The target is Ankyrin repeat-containing protein BDA1-like, from Quercus.

Target sequence: MEDERVEKLNQAARIVRLNQAALEGDINDFYDLIKEDVKLLEHIDELPFVETPLHKVASATETHIPFAMEMLRLKPSFVRKLNPDGLSPIHVALLNGKTQVVRWLLKVDGDLVRVKGREGMTPLHDAAATEDHLDLLVEFLKVCPDSIEDVTIRNETALHVAVKCKKLEAFKHLVERLQQNKSKNTMLWKRKILNWKDEEGNTVLHVAVSTNQPEASSLLFSIIY

Starting minibinder sequence: GESKEQRKLLKRLDAFSEVYDVFEKRLDKIQKANGEDADEQIDRLMAIFDKQLDEVMNHEFKD

Modelled complex:
């Protein structure tokens, strides 16, 4: 009882120090912590929802990719770990406008565009909800085209999210991705996505019409016919 | 507020949804059967679907 409580306090203190090292990019303190507790990263990995050092790099004012590279070399699993807010490191980087960190993560693993965070939101859904980083939205679609078929817990594609948030330029980029290939299998795939119903039974075109978005509606009509 | 034009368009989209639901069900059956003529069956189904969509576009929906 007493020994277990003391060890939990020591573990928590080391996590705080590790996260501070991540914010500062202090690789020396990182190695000092690993020497003090050789299982520190493994203990963090065993936690179901935890703020890892990679999340701290993703939110830090200065970008410390060398620190993140060394940490991922030792614990690759942290790249998909969800923090207490339900966000993976790439979600945190995108939401904090850390475009250099987002691009580095895509080079590590392009399938990170499909990681589901809170509400089932992928990085593509988050990018579709805003026009702050259209260049990253385009890059997500280039690196991981299949991500356009992913849905939230409300059965929303990124197209639904873009229309519901009234983000026309994001929506146009998503539509452009669907128009790029005319093969029979691609046409069936496109029709499945465009006819996908959210939890209210609405396709993306139904949402565009019911919310009075004539340019989005016109574009959707042009690609369906 | 929904306008009269918006309500007519939403009825048209409901009709689109019904046409697609039938198409998807028939497509799924063809793909699961995976017969030797599956590609030809899909081509015919796509042509039927395109024609039915054209009919929905040309239909006069009432409020």
């Amino acid at each position: 009882m007493e020994d277990e409580r003391v060890e939990k306090l020591n573990q928590a203190a080391r996590i705080v120090r590790l996260n501070q090292a991540a914010l500062e990019g202090d690789i020396n303190d990182f190695y000092d912590l690993i020497k003090e507790d050789v299982k520190l990263l493994e203990h963090i990995d065993e936690l179901p929802f935890v703020e890892t050092p990679l999340h701290k790099v993703a939110s830090a004012t200065e970008t410390h990719i060398p620190f993140a590279m060394e940490m991922l070399r030792l614990k690759p699993s942290f790249v998909r770990k969800l923090n207490p807010d339900g966000l993976s490191p790439i979600h945190v980087a995108l939401l904090n406008g850390k475009t250099q960190v987002v691009r580095w993560l895509l080079k590590v693993d392009g399938d990170l565009v499909r990681v589901k965070g809170r509400e089932g939101m992928t990085p593509l859904h988050d990018a579709a909800a805003t026009e702050d980083h259209l260049d990253l939205l385009v890059e997500f679609l280039k690196v991981c085209p299949d991500s356009i078929e992913d849905v939230t817990i409300r059965n929303e594609t990124a197209l639904h999210v873009a229309v519901k948030c009234k983000k026309l330029e994001a929506f146009k980029h998503l539509v452009e991705r669907l128009q790029q290939n005319k093969s029979k299998n691609t046409m069936l795939w496109k029709r499945k996505i465009l006819n996908w119903k959210d939890e209210e039974g609405n396709t993306v075109l139904h949402v565009a019409v019911s919310t009075n978005q004539p340019e989005a509606s016109s574009l959707l009509f042009s690609i369906i016919y | 507020g929904e306008s009269k034009e918006q309500r007519k368009l939403l009825k048209r989209l409901d009709a689109f949804s019904e046409v697609y639901d039938v198409f998807e069900k028939r497509l799924d059956k063809i793909q699961k059967a995976n017969g030797e003529d599956a590609d030809e069956q899909i081509d015919r189904l796509m042509a039927i679907f395109d024609k039915q969509l054209d009919e929905v576009m040309n239909h006069e929906f009432k409020d």

All structures and binding effects described here are computed, and none has been measured.

## Mutant 1: Gln6Met

Gln6, in the binder's first helix, hydrogen bonds to the backbone of target Val209 and Ser210. The Gln6Met variant's affinity for the target is estimated to be far lower than that of the starting design, which remains the running best. The mutant cannot be placed reliably on the target. Methionine has no side-chain amide, so the likely cause is the loss of those hydrogen bonds.

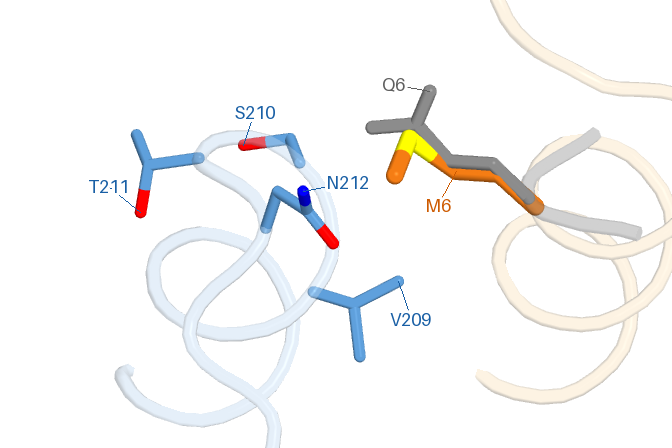
Gln6Met beside target Val209, Ser210, Thr211 and Asn212, with the old side chain in gray, the new one in orange and target residues in blue. Only one of the repeated predictions is pictured each time, with dashes for its possible hydrogen bonds; the text follows the consensus of the predictions, so the two can differ.

## Mutant 2: Ser17Asp

Ser17, further along the binder's first helix, hydrogen bonds to target Lys197. Assuming the binder acquires Ser17Asp, the complex is expected to be much less stable. No dependable binding geometry emerges. Although aspartate could in principle pair with lysine, this site may need a small, neutral hydrogen-bonding group.

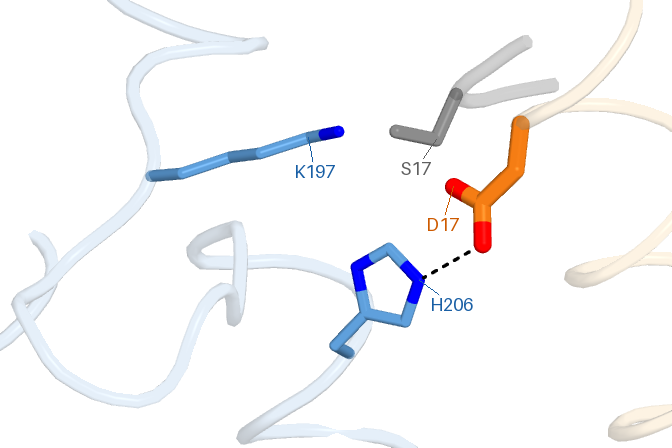
Ser17Asp with target Lys197 and His206.

## Mutant 3: Leu13Ala

Leu13 in the binder's first helix rests against target Leu205, His206, Val209 and Phe221. According to the prediction, Leu13Ala makes the binder much better at holding the target, and this mutant becomes the running best.

Ala13 reaches only target Leu205 and His206, but contacts appear elsewhere: binder Arg12 meets target Phe221, binder Tyr20 meets target Ile224, and binder Asp21 hydrogen bonds to target Asn195. Binder Phe16 loses touch with target Tyr225. Leucine probably crowds this spot, whereas a methyl group lets the rest of the helix settle against the target.

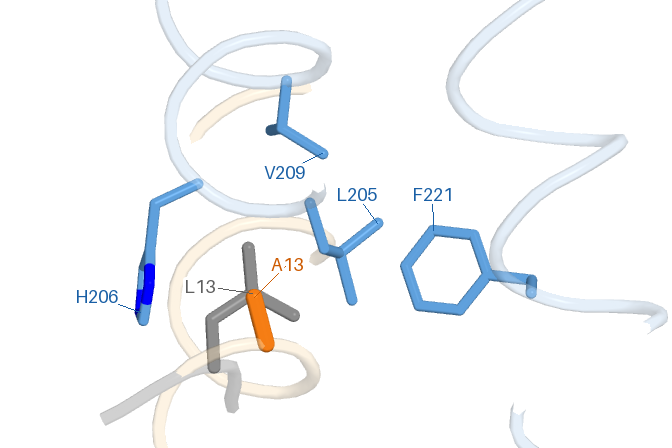
Leu13Ala among target Leu205, His206, Val209 and Phe221.

## Mutant 4: Glu24Val

In the running best, Glu24 of the first helix hydrogen bonds to target Asn195. The Glu24Val variant's estimated affinity is far lower, and the mutation is dropped. Valine only grazes Asn195, and a new contact between binder Leu53 and target Ile224 does not compensate. The lost hydrogen bond and valine's weaker preference for helices may both contribute.

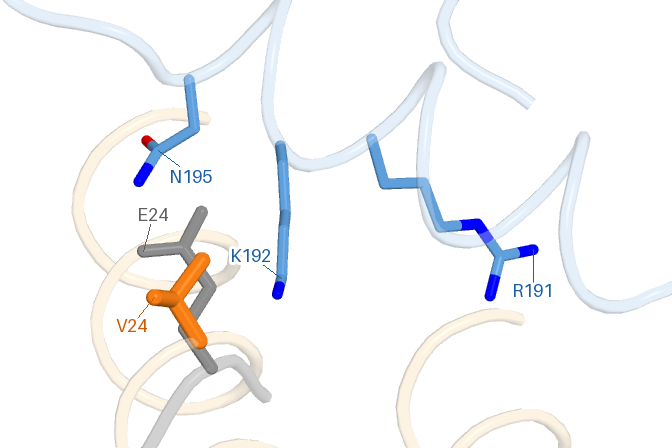
Glu24Val near target Arg191, Lys192 and Asn195.

## Mutant 5: Met46Tyr

Met46, in the binder's second helix, lies against target Lys184 and Leu188. With Met46Tyr, the complex is predicted to be less stable, so methionine stays. Tyrosine keeps both partners and adds target Arg191, so the contacts alone do not explain the result. A rigid ring may suit this surface less well than a flexible chain.

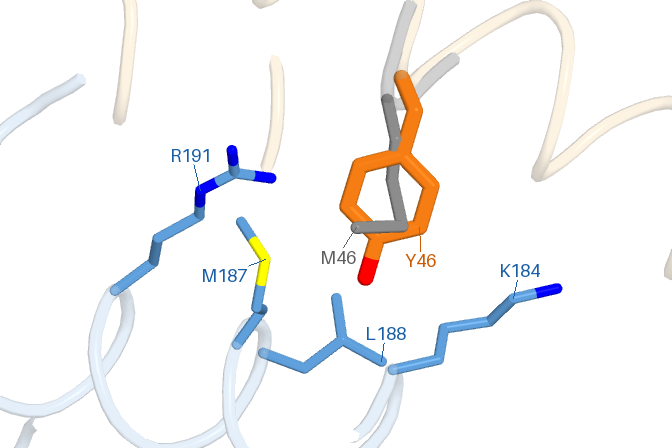
Met46Tyr with target Lys184, Met187, Leu188 and Arg191.

## Mutant 6: Glu2Tyr

Glu2 sits in the loop at the binder's N-terminus and has no lasting contact with the target. According to the prediction, Glu2Tyr improves the binder's hold, and it joins Leu13Ala in the running best.

Tyr2 leans on target Ser210. Binder Gln6, Leu10 and Met46 also gain contacts with target Asn212, His206 and Met187, respectively. The ring probably extends the interface by giving the loop something to rest on the target with.

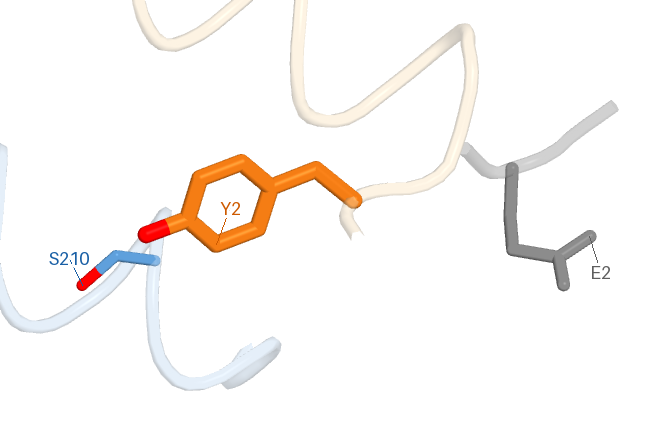
Glu2Tyr beside target Ser210, with the previous binder superimposed on the new pose.

## Mutant 7: Asp50Tyr

Asp50 in the binder's second helix forms a salt bridge with target Arg191. The Asp50Tyr variant's affinity is estimated to fall far below that of the running best. Tyrosine touches target Met187 instead. Binder Ser17 loses a hydrogen bond to target Asn195, and binder Tyr20 loses its packing against target Ile224 and its hydrogen bond to that residue's backbone. Removing the charge pair seems to unsettle both helices.

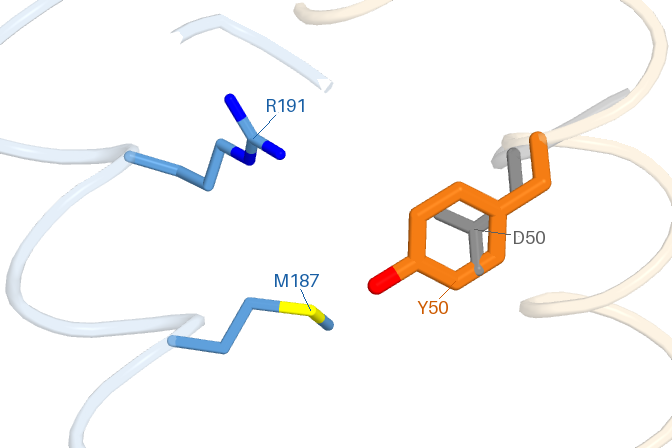
Asp50Tyr with target Met187 and Arg191.

## Mutant 8: Ser17Pro

Ser17 of the running best hydrogen bonds to target Asn195 and Lys197. If the binder acquires Ser17Pro, the modelled complex becomes far less stable. How this mutant would sit on the target is uncertain. Like aspartate, proline removes the serine hydroxyl, and because it lacks a backbone NH it probably disrupts the first helix as well.

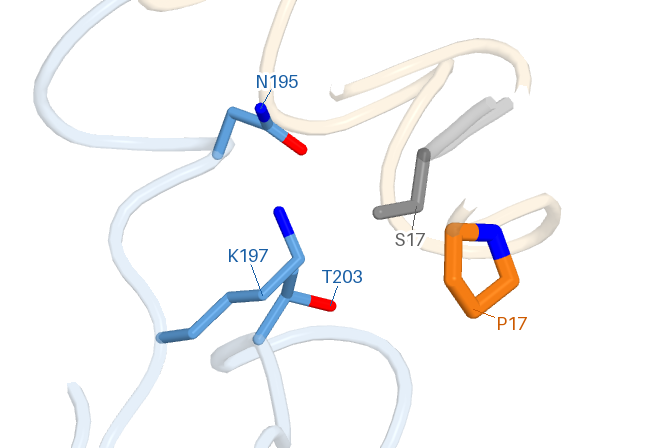
Ser17Pro superimposed on the earlier design's pose, near target Asn195, Lys197 and Thr203.

## Mutant 9: Ala13Tyr

Ala13, in the first helix of the running best, touches target Leu205. According to the prediction, Ala13Tyr makes the binder much worse at holding the target, and alanine stays. There is no trustworthy arrangement from which to read contacts. Since alanine also outranks leucine here, the simplest inference is that the site has little room for a large side chain.

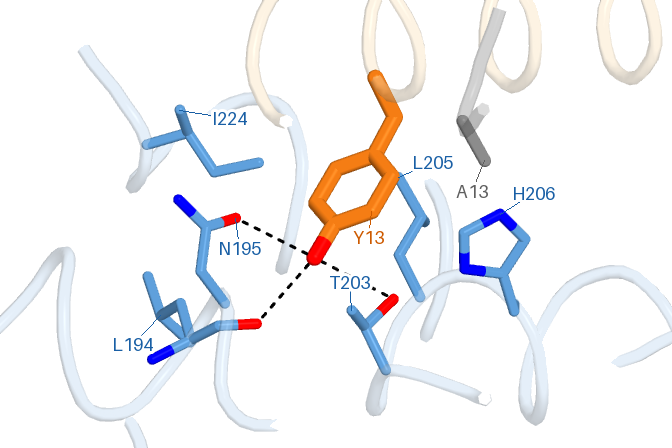
Ala13Tyr amid target Leu194, Asn195, Thr203, Leu205, His206 and Ile224.

## Mutant 10: Leu53Met

Leu53 in the binder's second helix only brushes target Ile224 and Tyr225. The Leu53Met variant's affinity is estimated to be higher than that of the running best, and the mutation is carried forward.

Met53 settles against both residues, probably because its unbranched chain reaches further. Binder Phe16 gains a contact with target Leu205, and binder Tyr20 with target Lys192. In exchange, binder Gln6, Leu10 and Ser17 lose their links to target Asn212, Ser210 and Asn195, respectively.

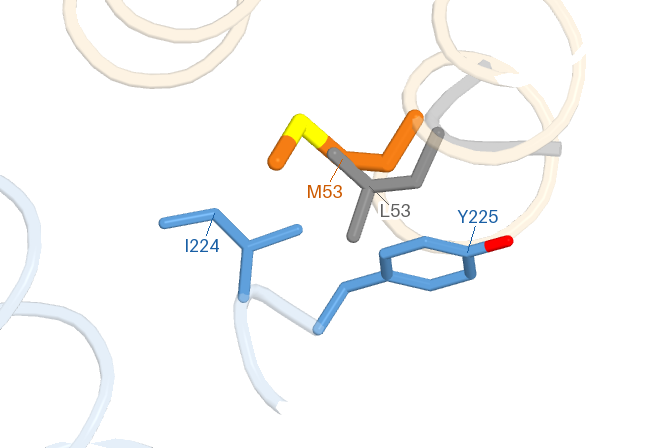
Leu53Met beside target Ile224 and Tyr225.

## Mutant 11: Tyr2Phe

Tyr2 in the binder's N-terminal loop rests on target Ser210. Assuming the binder acquires Tyr2Phe, the complex is expected to be about as stable as before, and the running best keeps tyrosine. Phenylalanine makes the same contact, which suggests that the ring is enough and the hydroxyl adds little.

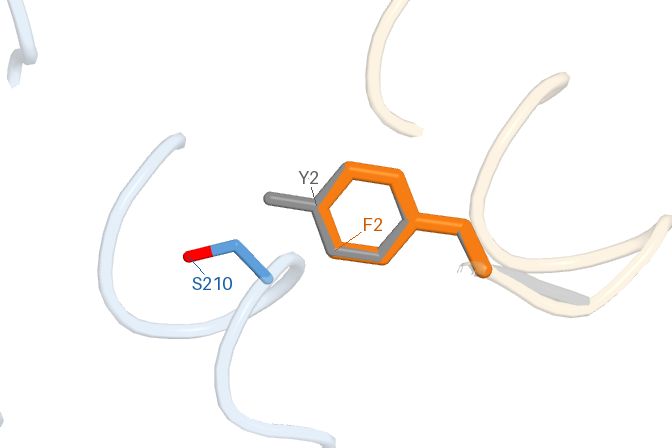
Tyr2Phe next to target Ser210.

## Mutant 12: Asp39Glu

Asp39 in the binder's second helix forms a salt bridge with target Lys184. According to the prediction, Asp39Glu leaves the binder's hold about the same, so aspartate is retained. Glutamate preserves the bridge, while binder Gln6 trades its hydrogen bond to the target Ser210 backbone for a contact with target Asn212. The flexible lysine apparently accommodates an acid of either length.

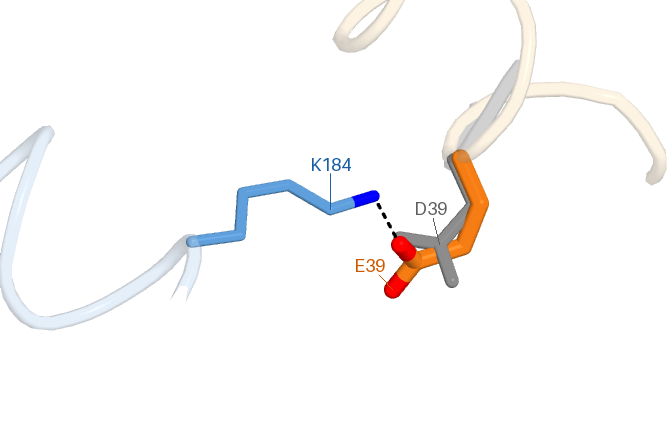
Asp39Glu with target Lys184.

## Mutant 13: Asp50Tyr

Binder Asp50 still pairs with target Arg191, now with Met53 one helical turn away. In this background, the Asp50Tyr variant's affinity is estimated to be lower than that of the running best.

Tyrosine hydrogen bonds to target Arg191 and lies against it and target Tyr225. However, binder Asp39 and Met46 both let go of target Lys184, and binder Gln6 makes the same trade as in mutant 12. The two Asp50Tyr mutants suggest that a neutral ring cannot stand in for the salt bridge, even when it finds contacts of its own.

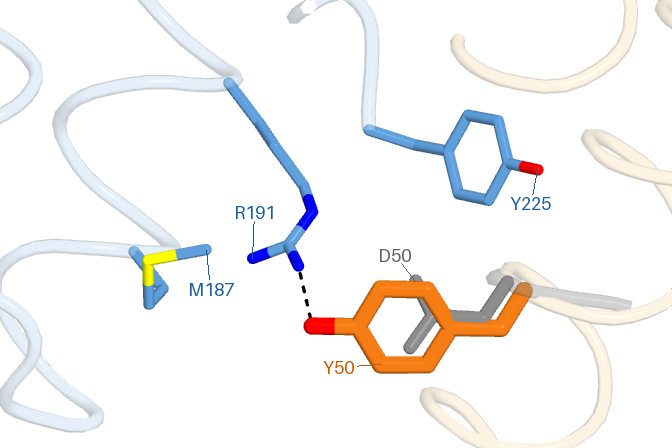
Asp50Tyr near target Met187, Arg191 and Tyr225.

## Mutant 14: Met53Trp

Met53 in the binder's second helix sits against target Ile224 and Tyr225. With Met53Trp, the complex is predicted to be less stable, and methionine stays.

Tryptophan keeps target Tyr225 but exchanges Ile224 for Asn195. Binder Phe16 also loses target Ile224, binder Asp54 no longer presses against target Tyr225, and binder Gln6 repeats its trade. The site seems to reward methionine's slender reach, while the broad indole displaces neighbouring contacts.

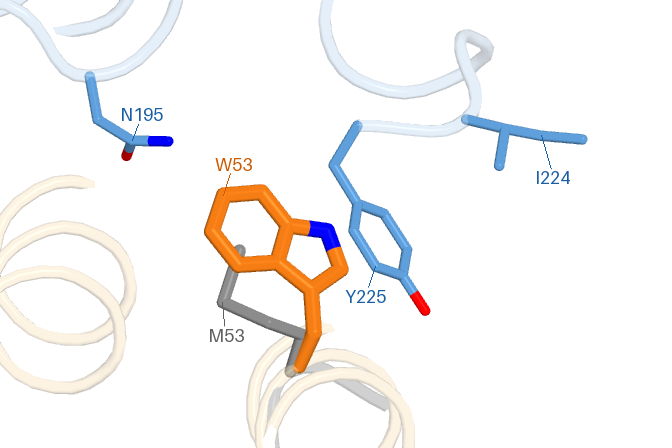
Met53Trp with target Asn195, Ile224 and Tyr225.

## Mutant 15: Met46Tyr

With Tyr2 and Met53 in place, binder Met46 touches target Lys184, Met187 and Leu188. According to the prediction, Met46Tyr makes this binder much worse at holding the target, and it is not kept.

Tyrosine retains only target Leu188. Binder Phe16 and Tyr20 lose target Leu205 and Lys192, respectively, and binder Gln6 again swaps a hydrogen bond for the Asn212 contact, although binder Leu10 regains target Ser210. As in mutant 5, the ring probably fits less well than methionine, and here it appears to shift the first helix too.

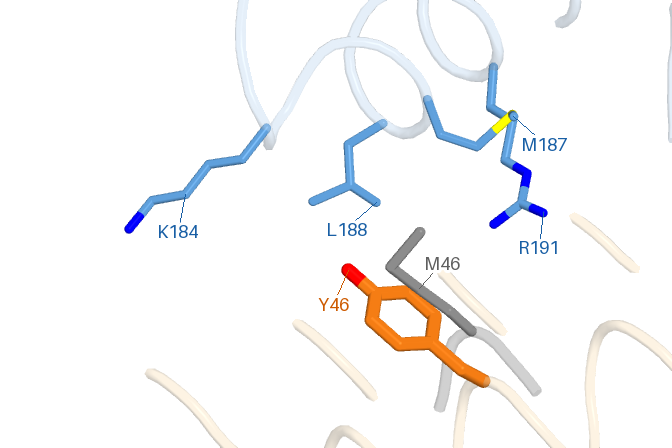
Met46Tyr among target Lys184, Met187, Leu188 and Arg191.

## What the target wants from a binder

The best design overall is mutant 10, which carries Glu2Tyr + Leu13Ala + Leu53Met. It has a confidently modelled interface and is predicted to bind far better than the starting design.

Final sequence: GYSKEQRKLLKRADAFSEVYDVFEKRLDKIQKANGEDADEQIDRLMAIFDKQMDEVMNHEFKD

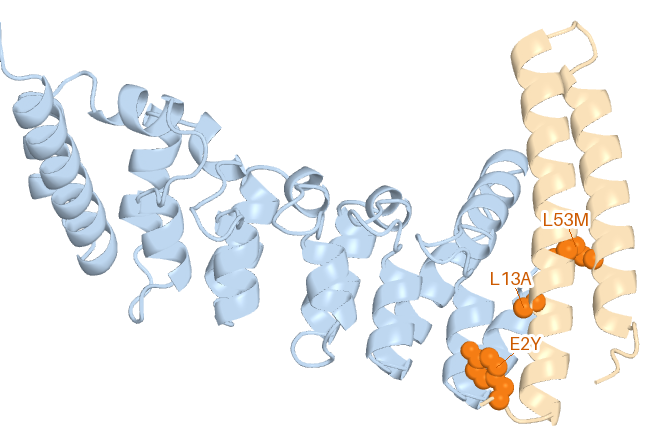
The whole final complex, with the target in pale blue, the binder in pale orange and the side chains of Glu2Tyr + Leu13Ala + Leu53Met as orange spheres.

On the binder's first helix, the predictions favor a very small residue at position 13, facing target Leu205 and His206. They also favor keeping the polar side chains of Gln6, which bonds to the target backbone at Val209 and Ser210, and of Ser17 and Glu24, near target Lys197 and Asn195. In the preceding loop, tyrosine and phenylalanine serve about equally at position 2.

On the second helix, they favor flexible methionines at position 46, against target Lys184, Met187 and Leu188, and at position 53, against target Ile224 and Tyr225. Acids suit the target's basic residues: aspartate at 50 for Arg191, and aspartate or glutamate at 39 for Lys184. Binder Leu9, Leu10, Phe16, Tyr20, Phe23, Phe49 and Met57 supply further packing, and Asp21 and Asp43 further salt bridges, though no mutant tests them.

The predictions disfavor bulk at binder position 13, aspartate or proline at 17, nonpolar replacements at 6 and 24, and large aromatic rings at 46, 50 and 53. Overall, they favor side chains that fit their own site while leaving both helices seated on the target.